The target was an ASCH domain-containing protein. Its site combined a short helix, exposing both acidic and hydrophobic side chains, with the neighbouring strands and loops. Binding effects and structures described here are all computed predictions, and none were measured.

Target sequence: MRVLAVKPKYAHNIIDGKKTIEVRSRETRIRERIAIYATSPEQKIIGTVEIVASSRCNDDIEYEIYKNEHLAPSEYYKEGKTCFWHLRRHLKFETPISYKPPKGAVVWSNFELPEGE

Starting minibinder, 89 residues: MKKFSEKDIPPEDLREAQRLAEELSKKYGVKAEIYWDKKKNQLVMQVNGVNRNVASVPIFLRPLYSLENTMEKLKLLLLRLIEKVKKKQ

In silico complex, binder last:
Amino acid sequence: MRVLAVKPKYAHNIIDGKKTIEVRSRETRIRERIAIYATSPEQKIIGTVEIVASSRCNDDIEYEIYKNEHLAPSEYYKEGKTCFWHLRRHLKFETPISYKPPKGAVVWSNFELPEGE
Amino acid sequence: MKKFSEKDIPPEDLREAQRLAEELSKKYGVKAEIYWDKKKNQLVMQVNGVNRNVASVPIFLRPLYSLENTMEKLKLLLLRLIEKVKKKQ
Repeated sequence: MRVLAVKPKYAHNIIDGKKTIEVRSRETRIRERIAIYATSPEQKIIGTVEIVASSRCNDDIEYEIYKNEHLAPSEYYKEGKTCFWHLRRHLKFETPISYKPPKGAVVWSNFELPEGE
Repeated sequence: MKKFSEKDIPPEDLREAQRLAEELSKKYGVKAEIYWDKKKNQLVMQVNGVNRNVASVPIFLRPLYSLENTMEKLKLLLLRLIEKVKKKQ
């Protein structure tokens, strides 16, 4: 399973179902369930979510219109670069899984889920 | 880039977008339109000749957005364009 590294605040917002748009600097072709890794200081995989769509954000007005979905600060918008990854079907783990990303992995890594998850 | 095409838009959504544009045109005394530009492969909003694009935003994808949510997003975008046009007049 692919693992996405996300800062703790936003990672929890995703896994709690509050944040249905992830803000990134490029689109993605990934259409699958991914694990969410809350970075330092937590350093745990806290759950999974499905990427169901990707789109560009055309201007700061579109960014503002989706603020309740992305829950990201206004200064994260970058003209010509901002993209939305649309998220659905969040699953929160009862017990977060300690995880050490491979050396050199920044955004993406891979993790094999334990049986029963 | 993944391209979004006209066929991804439910026909009822385009009809409702036209009704929304007509309603807001009457309410604010403007010429508002929402249409698909086949050449640009984009949804376009126009108010009194001033354009904005609504490209590659998946507001029309089901079940990601309902008809009501789609129309709410379109209304907010169109109102912002109307405000911009009226501010210049």

At the start, the binder's second helix lay against the target's helix, around Ile61, Ile65 and Tyr66. The binder loop preceding it reached across to the target's strands at Val52, His86 and Arg88.

The first trial put phenylalanine in place of Asn69, in the binder's second helix, and was predicted to strengthen binding. The asparagine had made no steady contact, whereas the ring packed against the target's Tyr66 and Glu69, probably covering surface that the small polar side chain had left open. This design became the current lead.

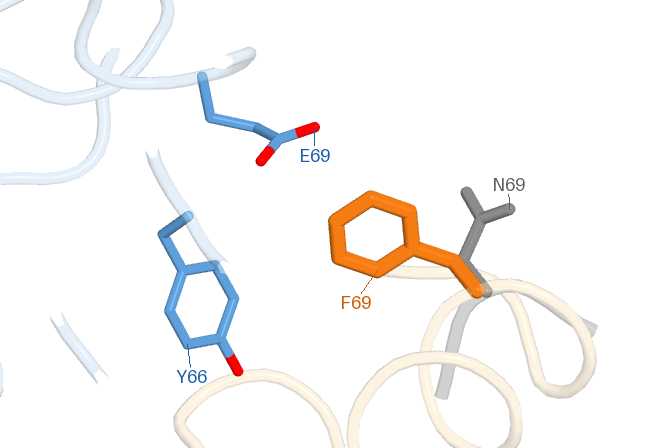
Phenylalanine (orange) in place of the binder's Asn69 (gray), with the target's Tyr66 and Glu69 (blue). Each close-up shows one of several predicted models, with close polar atoms joined by dashes; the text counts only contacts that most of the models share.

Tyrosine in place of Leu77, further along that helix, gave a predicted gain. Leucine had touched the target's Glu62 and Ile65. Tyrosine kept both, reached Ile61 and hydrogen-bonded to Asp59. A ring with a polar tip seemed to suit this partly greasy, partly acidic patch, even though the binder's Arg52 and Ala55 lost polar links to the target's Glu62. The swap was kept.

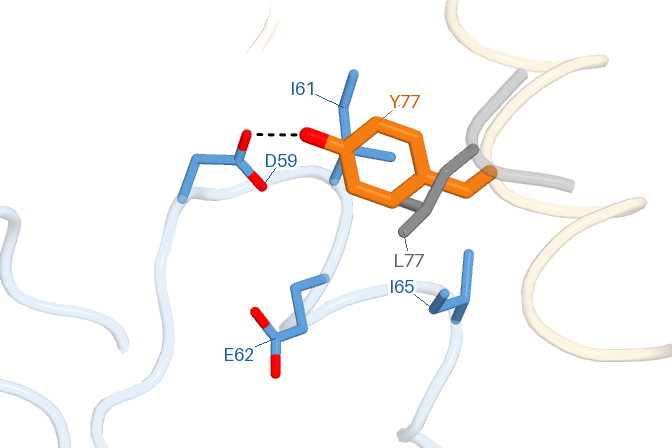
Tyrosine in place of Leu77, with the target's Asp59, Ile61, Glu62 and Ile65.

The next trial combined serine in place of Pro10, asparagine in place of Ser56, alanine in place of Leu78 and arginine in place of Lys84, and was predicted to be advantageous. Binder positions 10 and 78 had no steady contact before or after. Position 56 gave up a hydrogen bond to the target's Asn58 and only grazed the surface. Arg84 kept lysine's packing on the target's Ile61 and added a salt bridge to Asp60. That bridge may have helped, but no swap could be credited alone. All four were carried forward.

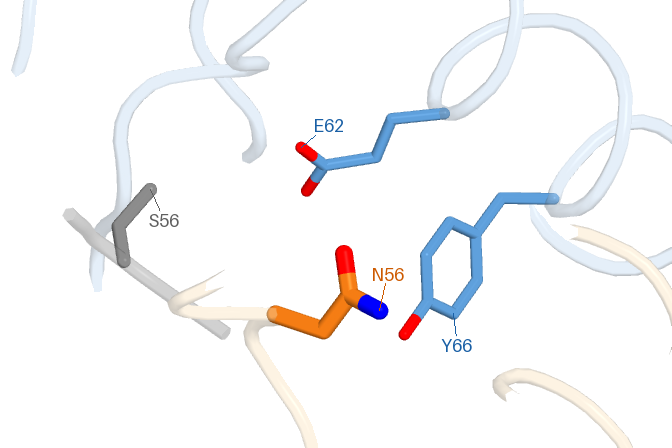
Asparagine in place of Ser56, with the old binder laid onto the new pose, near the target's Glu62 and Tyr66.

Glutamate in place of Leu76 was predicted to strengthen binding. Both side chains packed on the target's Ile65, so the local contact did not explain the gain. Elsewhere, the binder's Asn53 and Ala55 settled against the target's Asn58, and Ala55 also met Arg56, while the binder's Pro58 and Leu61 lost some packing. This design became the current lead.

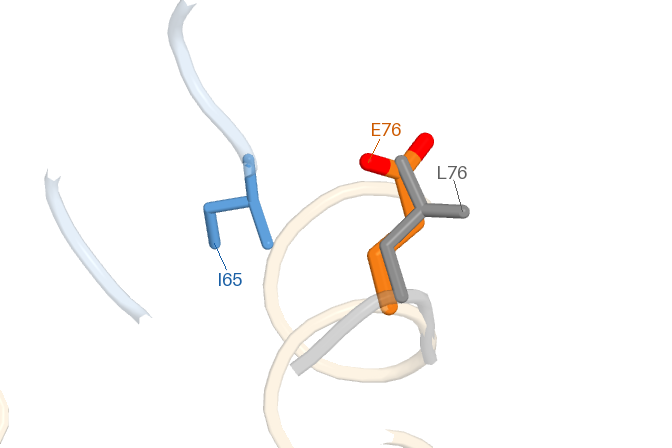
Glutamate in place of Leu76, beside the target's Ile65.

Valine in place of Lys73 brought a large predicted loss. The lysine had hydrogen-bonded to the backbone of the target's Ile65, packed on Tyr66 and formed a salt bridge with Glu69. Valine merely touched Ile65, presumably lacking both the reach and the charge this spot favored. Lys73 stayed.

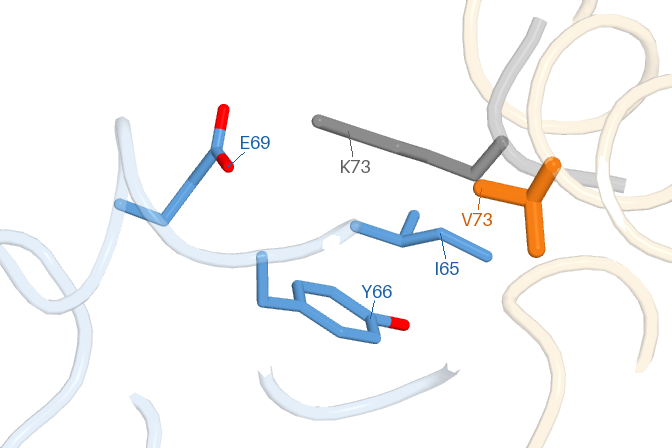
Valine in place of Lys73, with the target's Ile65, Tyr66 and Glu69.

With leucine in place of Phe60, binding was predicted to weaken. Neither residue made steady contact with the target, but the binder's nearby Ala55 and Asn56 lost interactions. The ring may have helped shape the binder's loop, and it was retained.

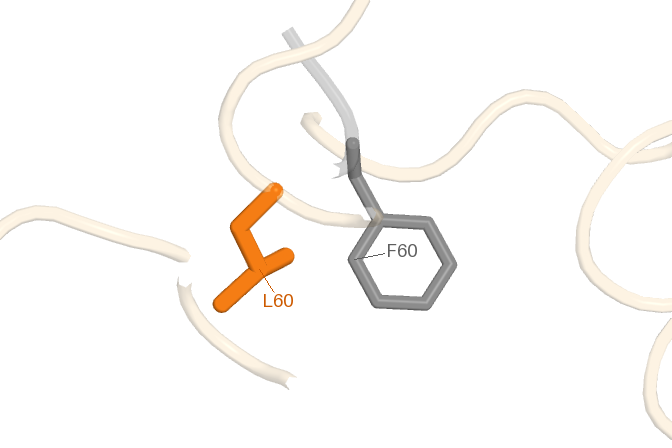
Leucine in place of Phe60, with no target residue close enough to draw.

Glutamate in place of Arg62, in the same binder loop, was predicted to be highly damaging and was discarded. Neither side chain held a steady contact, so direct interactions offered no explanation. The charge reversal might have disturbed the loop or made the binder less attractive to an acidic site.

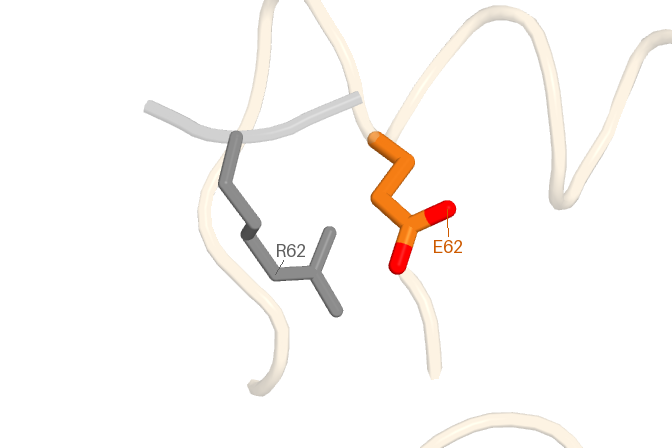
Glutamate in place of Arg62, with the old binder laid onto the new pose and no target residue close enough to draw.

Glutamate in place of Tyr65 produced a predicted loss. The tyrosine had hydrogen-bonded to the target's His86 and packed on both His86 and Arg88. Glutamate formed a salt bridge with Arg88 instead, and the pose shifted. An exposed charge pair was apparently a poor trade for the ring's fit against the strands, and tyrosine stayed.

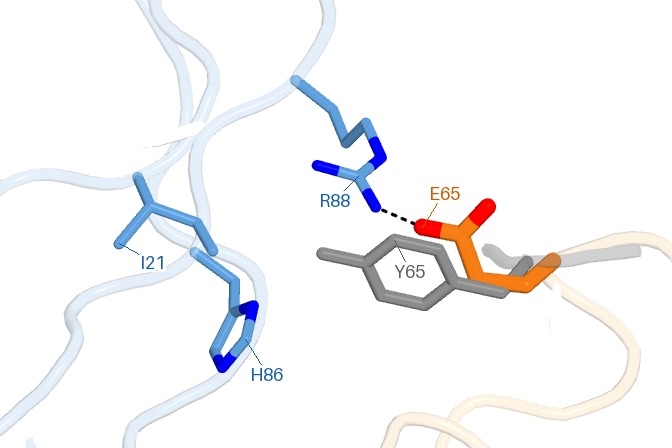
Glutamate in place of Tyr65, with the target's Ile21, His86 and Arg88.

Proline in place of Lys31 was predicted to weaken binding and was dropped. This binder loop position had no steady target contact in either form, although the binder's Ala55 lost its hold. Proline restricts the backbone and could have altered the fold, but the contacts did not establish a cause.

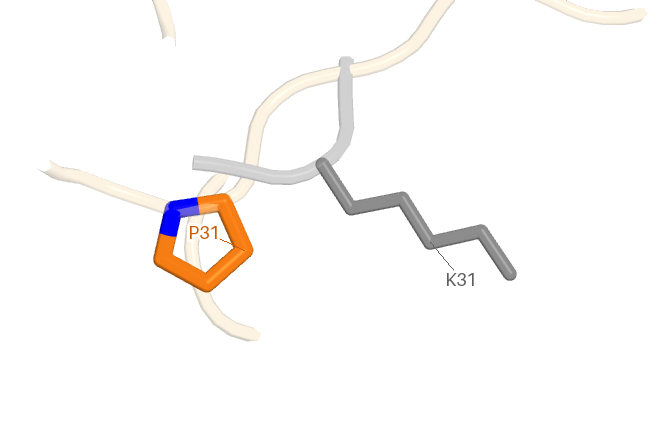
Proline in place of Lys31, with no target residue close enough to draw.

Valine in place of Tyr77 was predicted to weaken binding sharply. It touched only the target's Ile65, giving up the hydrogen bond to Asp59 and the packing on Asp59, Ile61 and Glu62. It was probably too short to span the patch, and the current lead was unchanged.

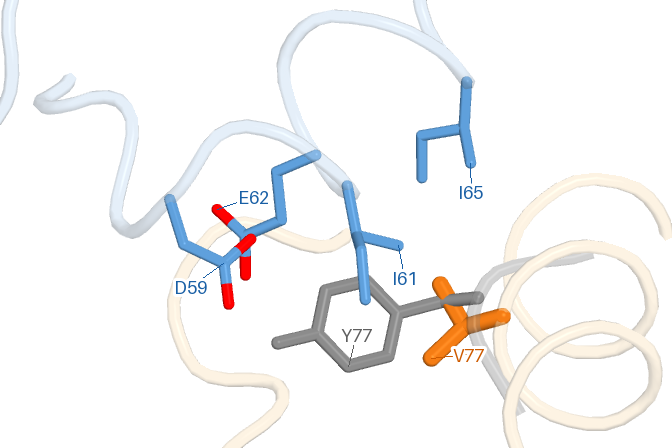
Valine in place of Tyr77, with the target's Asp59, Ile61, Glu62 and Ile65.

Another trial joined valine in place of Phe4, leucine in place of Ile59, leucine in place of Tyr77 and phenylalanine in place of Leu81, for a large predicted loss. Binder position 4 lost a faint touch on the target's Ser54, position 59 left Tyr66, and position 77 kept only Ile65. Position 81 still just brushed the target's Ile61. Removing the tyrosine was a likely contributor, given the earlier trials there, but its share could not be separated. None of these swaps was kept.

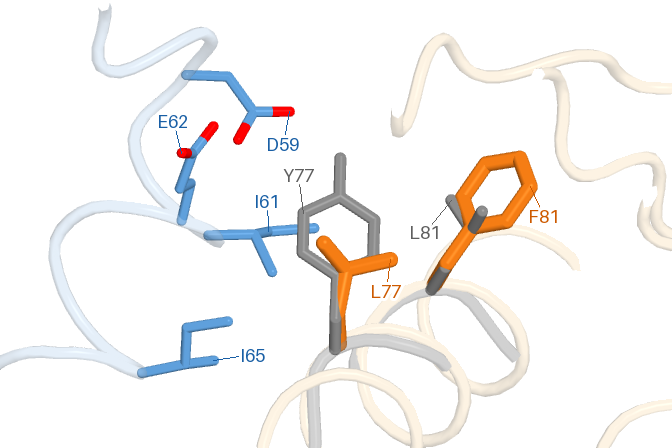
Leucine in place of Tyr77 and phenylalanine in place of Leu81, with the target's Asp59, Ile61, Glu62 and Ile65.

Arginine in place of Asn56 was predicted to be damaging. Although only loosely engaged when introduced, this asparagine was well seated in the current lead. It hydrogen-bonded to the target's Ser55, Tyr66 and His86, made a backbone hydrogen bond to Glu62, and packed on Glu62, Tyr66 and Phe84. Arginine held no steady contact and the pose shifted, suggesting that it was too long for the niche. It was rejected.

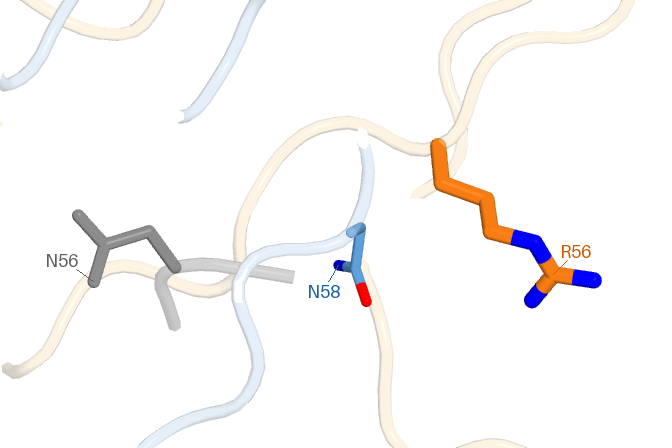
Arginine in place of Asn56, with the old binder laid onto the new pose, near the target's Asn58.

Isoleucine in place of Pro58, tyrosine in place of Phe69, glycine in place of Lys73 and glutamine in place of Leu81 together gave a large predicted loss. The binder could no longer be placed with confidence, so its new contacts were unknown. The swaps changed the proline that had rested on the target's Ala53, Ser55 and His86, as well as both residues that had engaged Tyr66 and Glu69. Glycine also tends to destabilize helices. No single swap could be blamed, and the set was discarded.

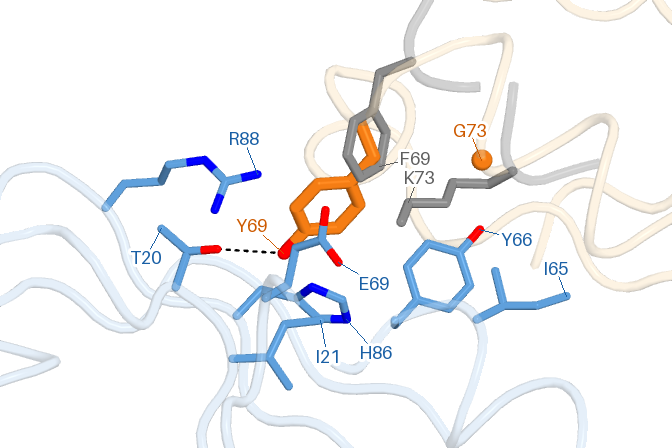
Tyrosine in place of Phe69 and glycine in place of Lys73, with target residues including Ile65, Tyr66 and Glu69.

Lysine in place of Asn56 was predicted to weaken binding. It packed only on the target's Asn58, and the asparagine's hydrogen bonds were gone. As with arginine, a long, positively charged side chain seemed unable to replace a compact amide, so asparagine remained.

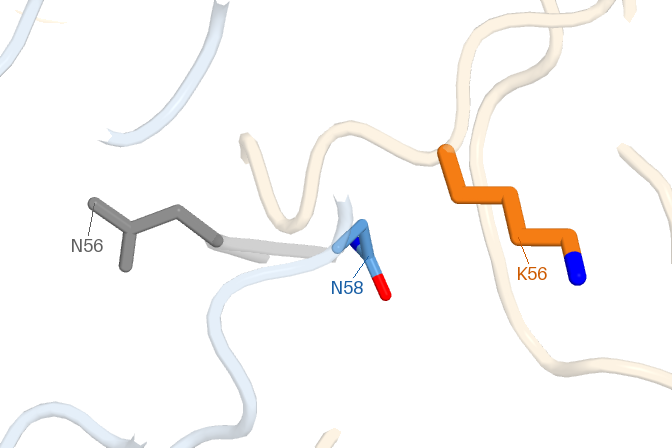
Lysine in place of Asn56, with the old binder laid onto the new pose, near the target's Asn58.

Methionine in place of Tyr77 was predicted to be very damaging and was not kept. It preserved packing on the target's Ile61, Glu62 and Ile65 but lost Asp59, as did the binder's Arg52. Alongside leucine and valine, this suggested that hydrophobic contact alone was insufficient, and that the rigid ring, its hydroxyl or both mattered.

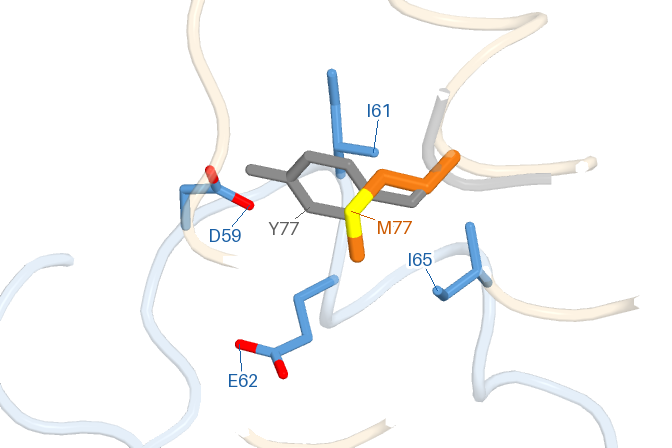
Methionine in place of Tyr77, with the target's Asp59, Ile61, Glu62 and Ile65.

Tyrosine in place of Val54 led to a predicted loss. Valine had skimmed the target's Glu62, and tyrosine only skimmed Asn58, while the binder's adjacent Asn53 and Ala55 lost contacts. The added bulk may have unsettled that stretch without gaining a foothold of its own. Valine stayed.

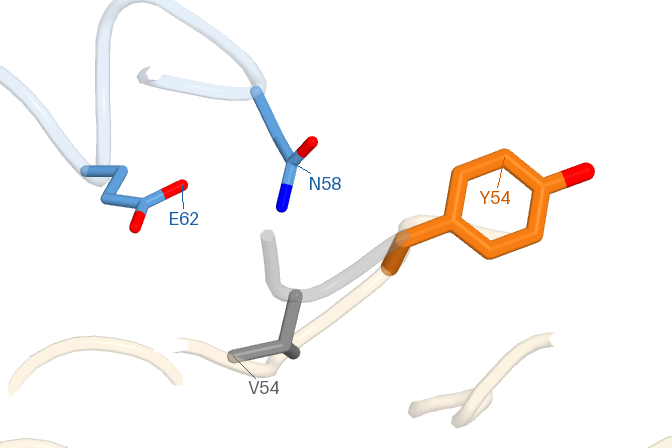
Tyrosine in place of Val54, with the target's Asn58 and Glu62.

Phenylalanine in place of Arg80 was predicted to weaken binding greatly, and was set aside. Arginine had packed on the target's Ile61, and the ring extended this to Glu64 and Ile65. However, the binder's Asn56 lost packing on the target's Glu62 and Tyr66. Removing a positive charge beside the acidic helix, or disturbing the binder's loop, may have outweighed the extra contact.

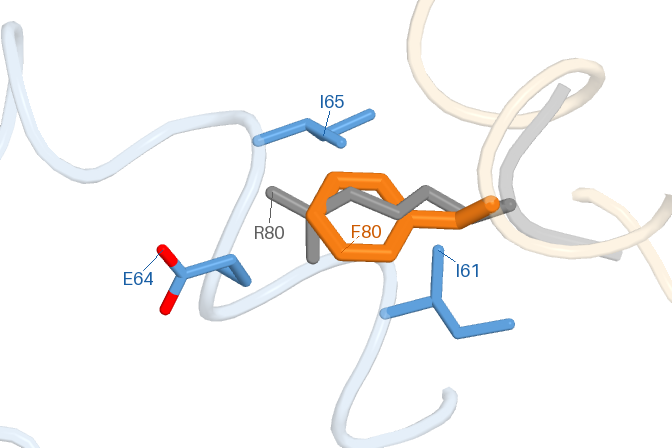
Phenylalanine in place of Arg80, with the target's Ile61, Glu64 and Ile65.

The best design overall came from the fourth trial and carried Ser10, Asn56, Phe69, Glu76, Tyr77, Ala78 and Arg84. It was predicted to bind far better than the starting design, with a confidently modelled interface.

Final sequence: MKKFSEKDISPEDLREAQRLAEELSKKYGVKAEIYWDKKKNQLVMQVNGVNRNVANVPIFLRPLYSLEFTMEKLKEYALRLIERVKKKQ

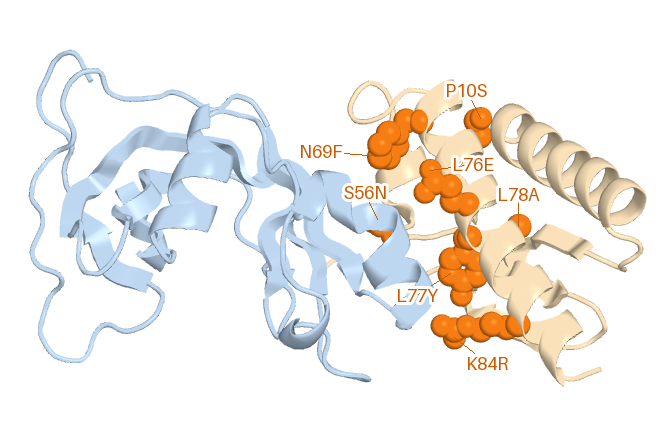
The whole final complex, with the target pale blue, the binder pale orange and side chains that differ from the start as orange spheres.

Against the target's helix, the predictions favored aromatic rings flanked by long basic side chains. They preferred tyrosine at binder position 77, spanning the target's Asp59 to Ile65, and phenylalanine at 69, against Tyr66 and Glu69. Lysine suited binder position 73, beside the target's Glu69, and arginine suited 80, on Ile61. The binder's Arg84 and Glu76 belonged to the best design, though the first was never tested alone and the second helped for unclear reasons.

In the binder's loop, the predictions favored a compact, polar asparagine at 56 and tyrosine at 65, both engaging the target's His86, with Pro58 and Leu64 also resting on the strands. They disfavored aliphatic residues at binder positions 73 and 77, long basic ones at 56, added rings at 54 and 80, and glutamate at 62 or 65. They also favored keeping the binder's Lys31, Phe60 and Arg62, whose replacement was predicted to cost binding even though none made steady contact with the target.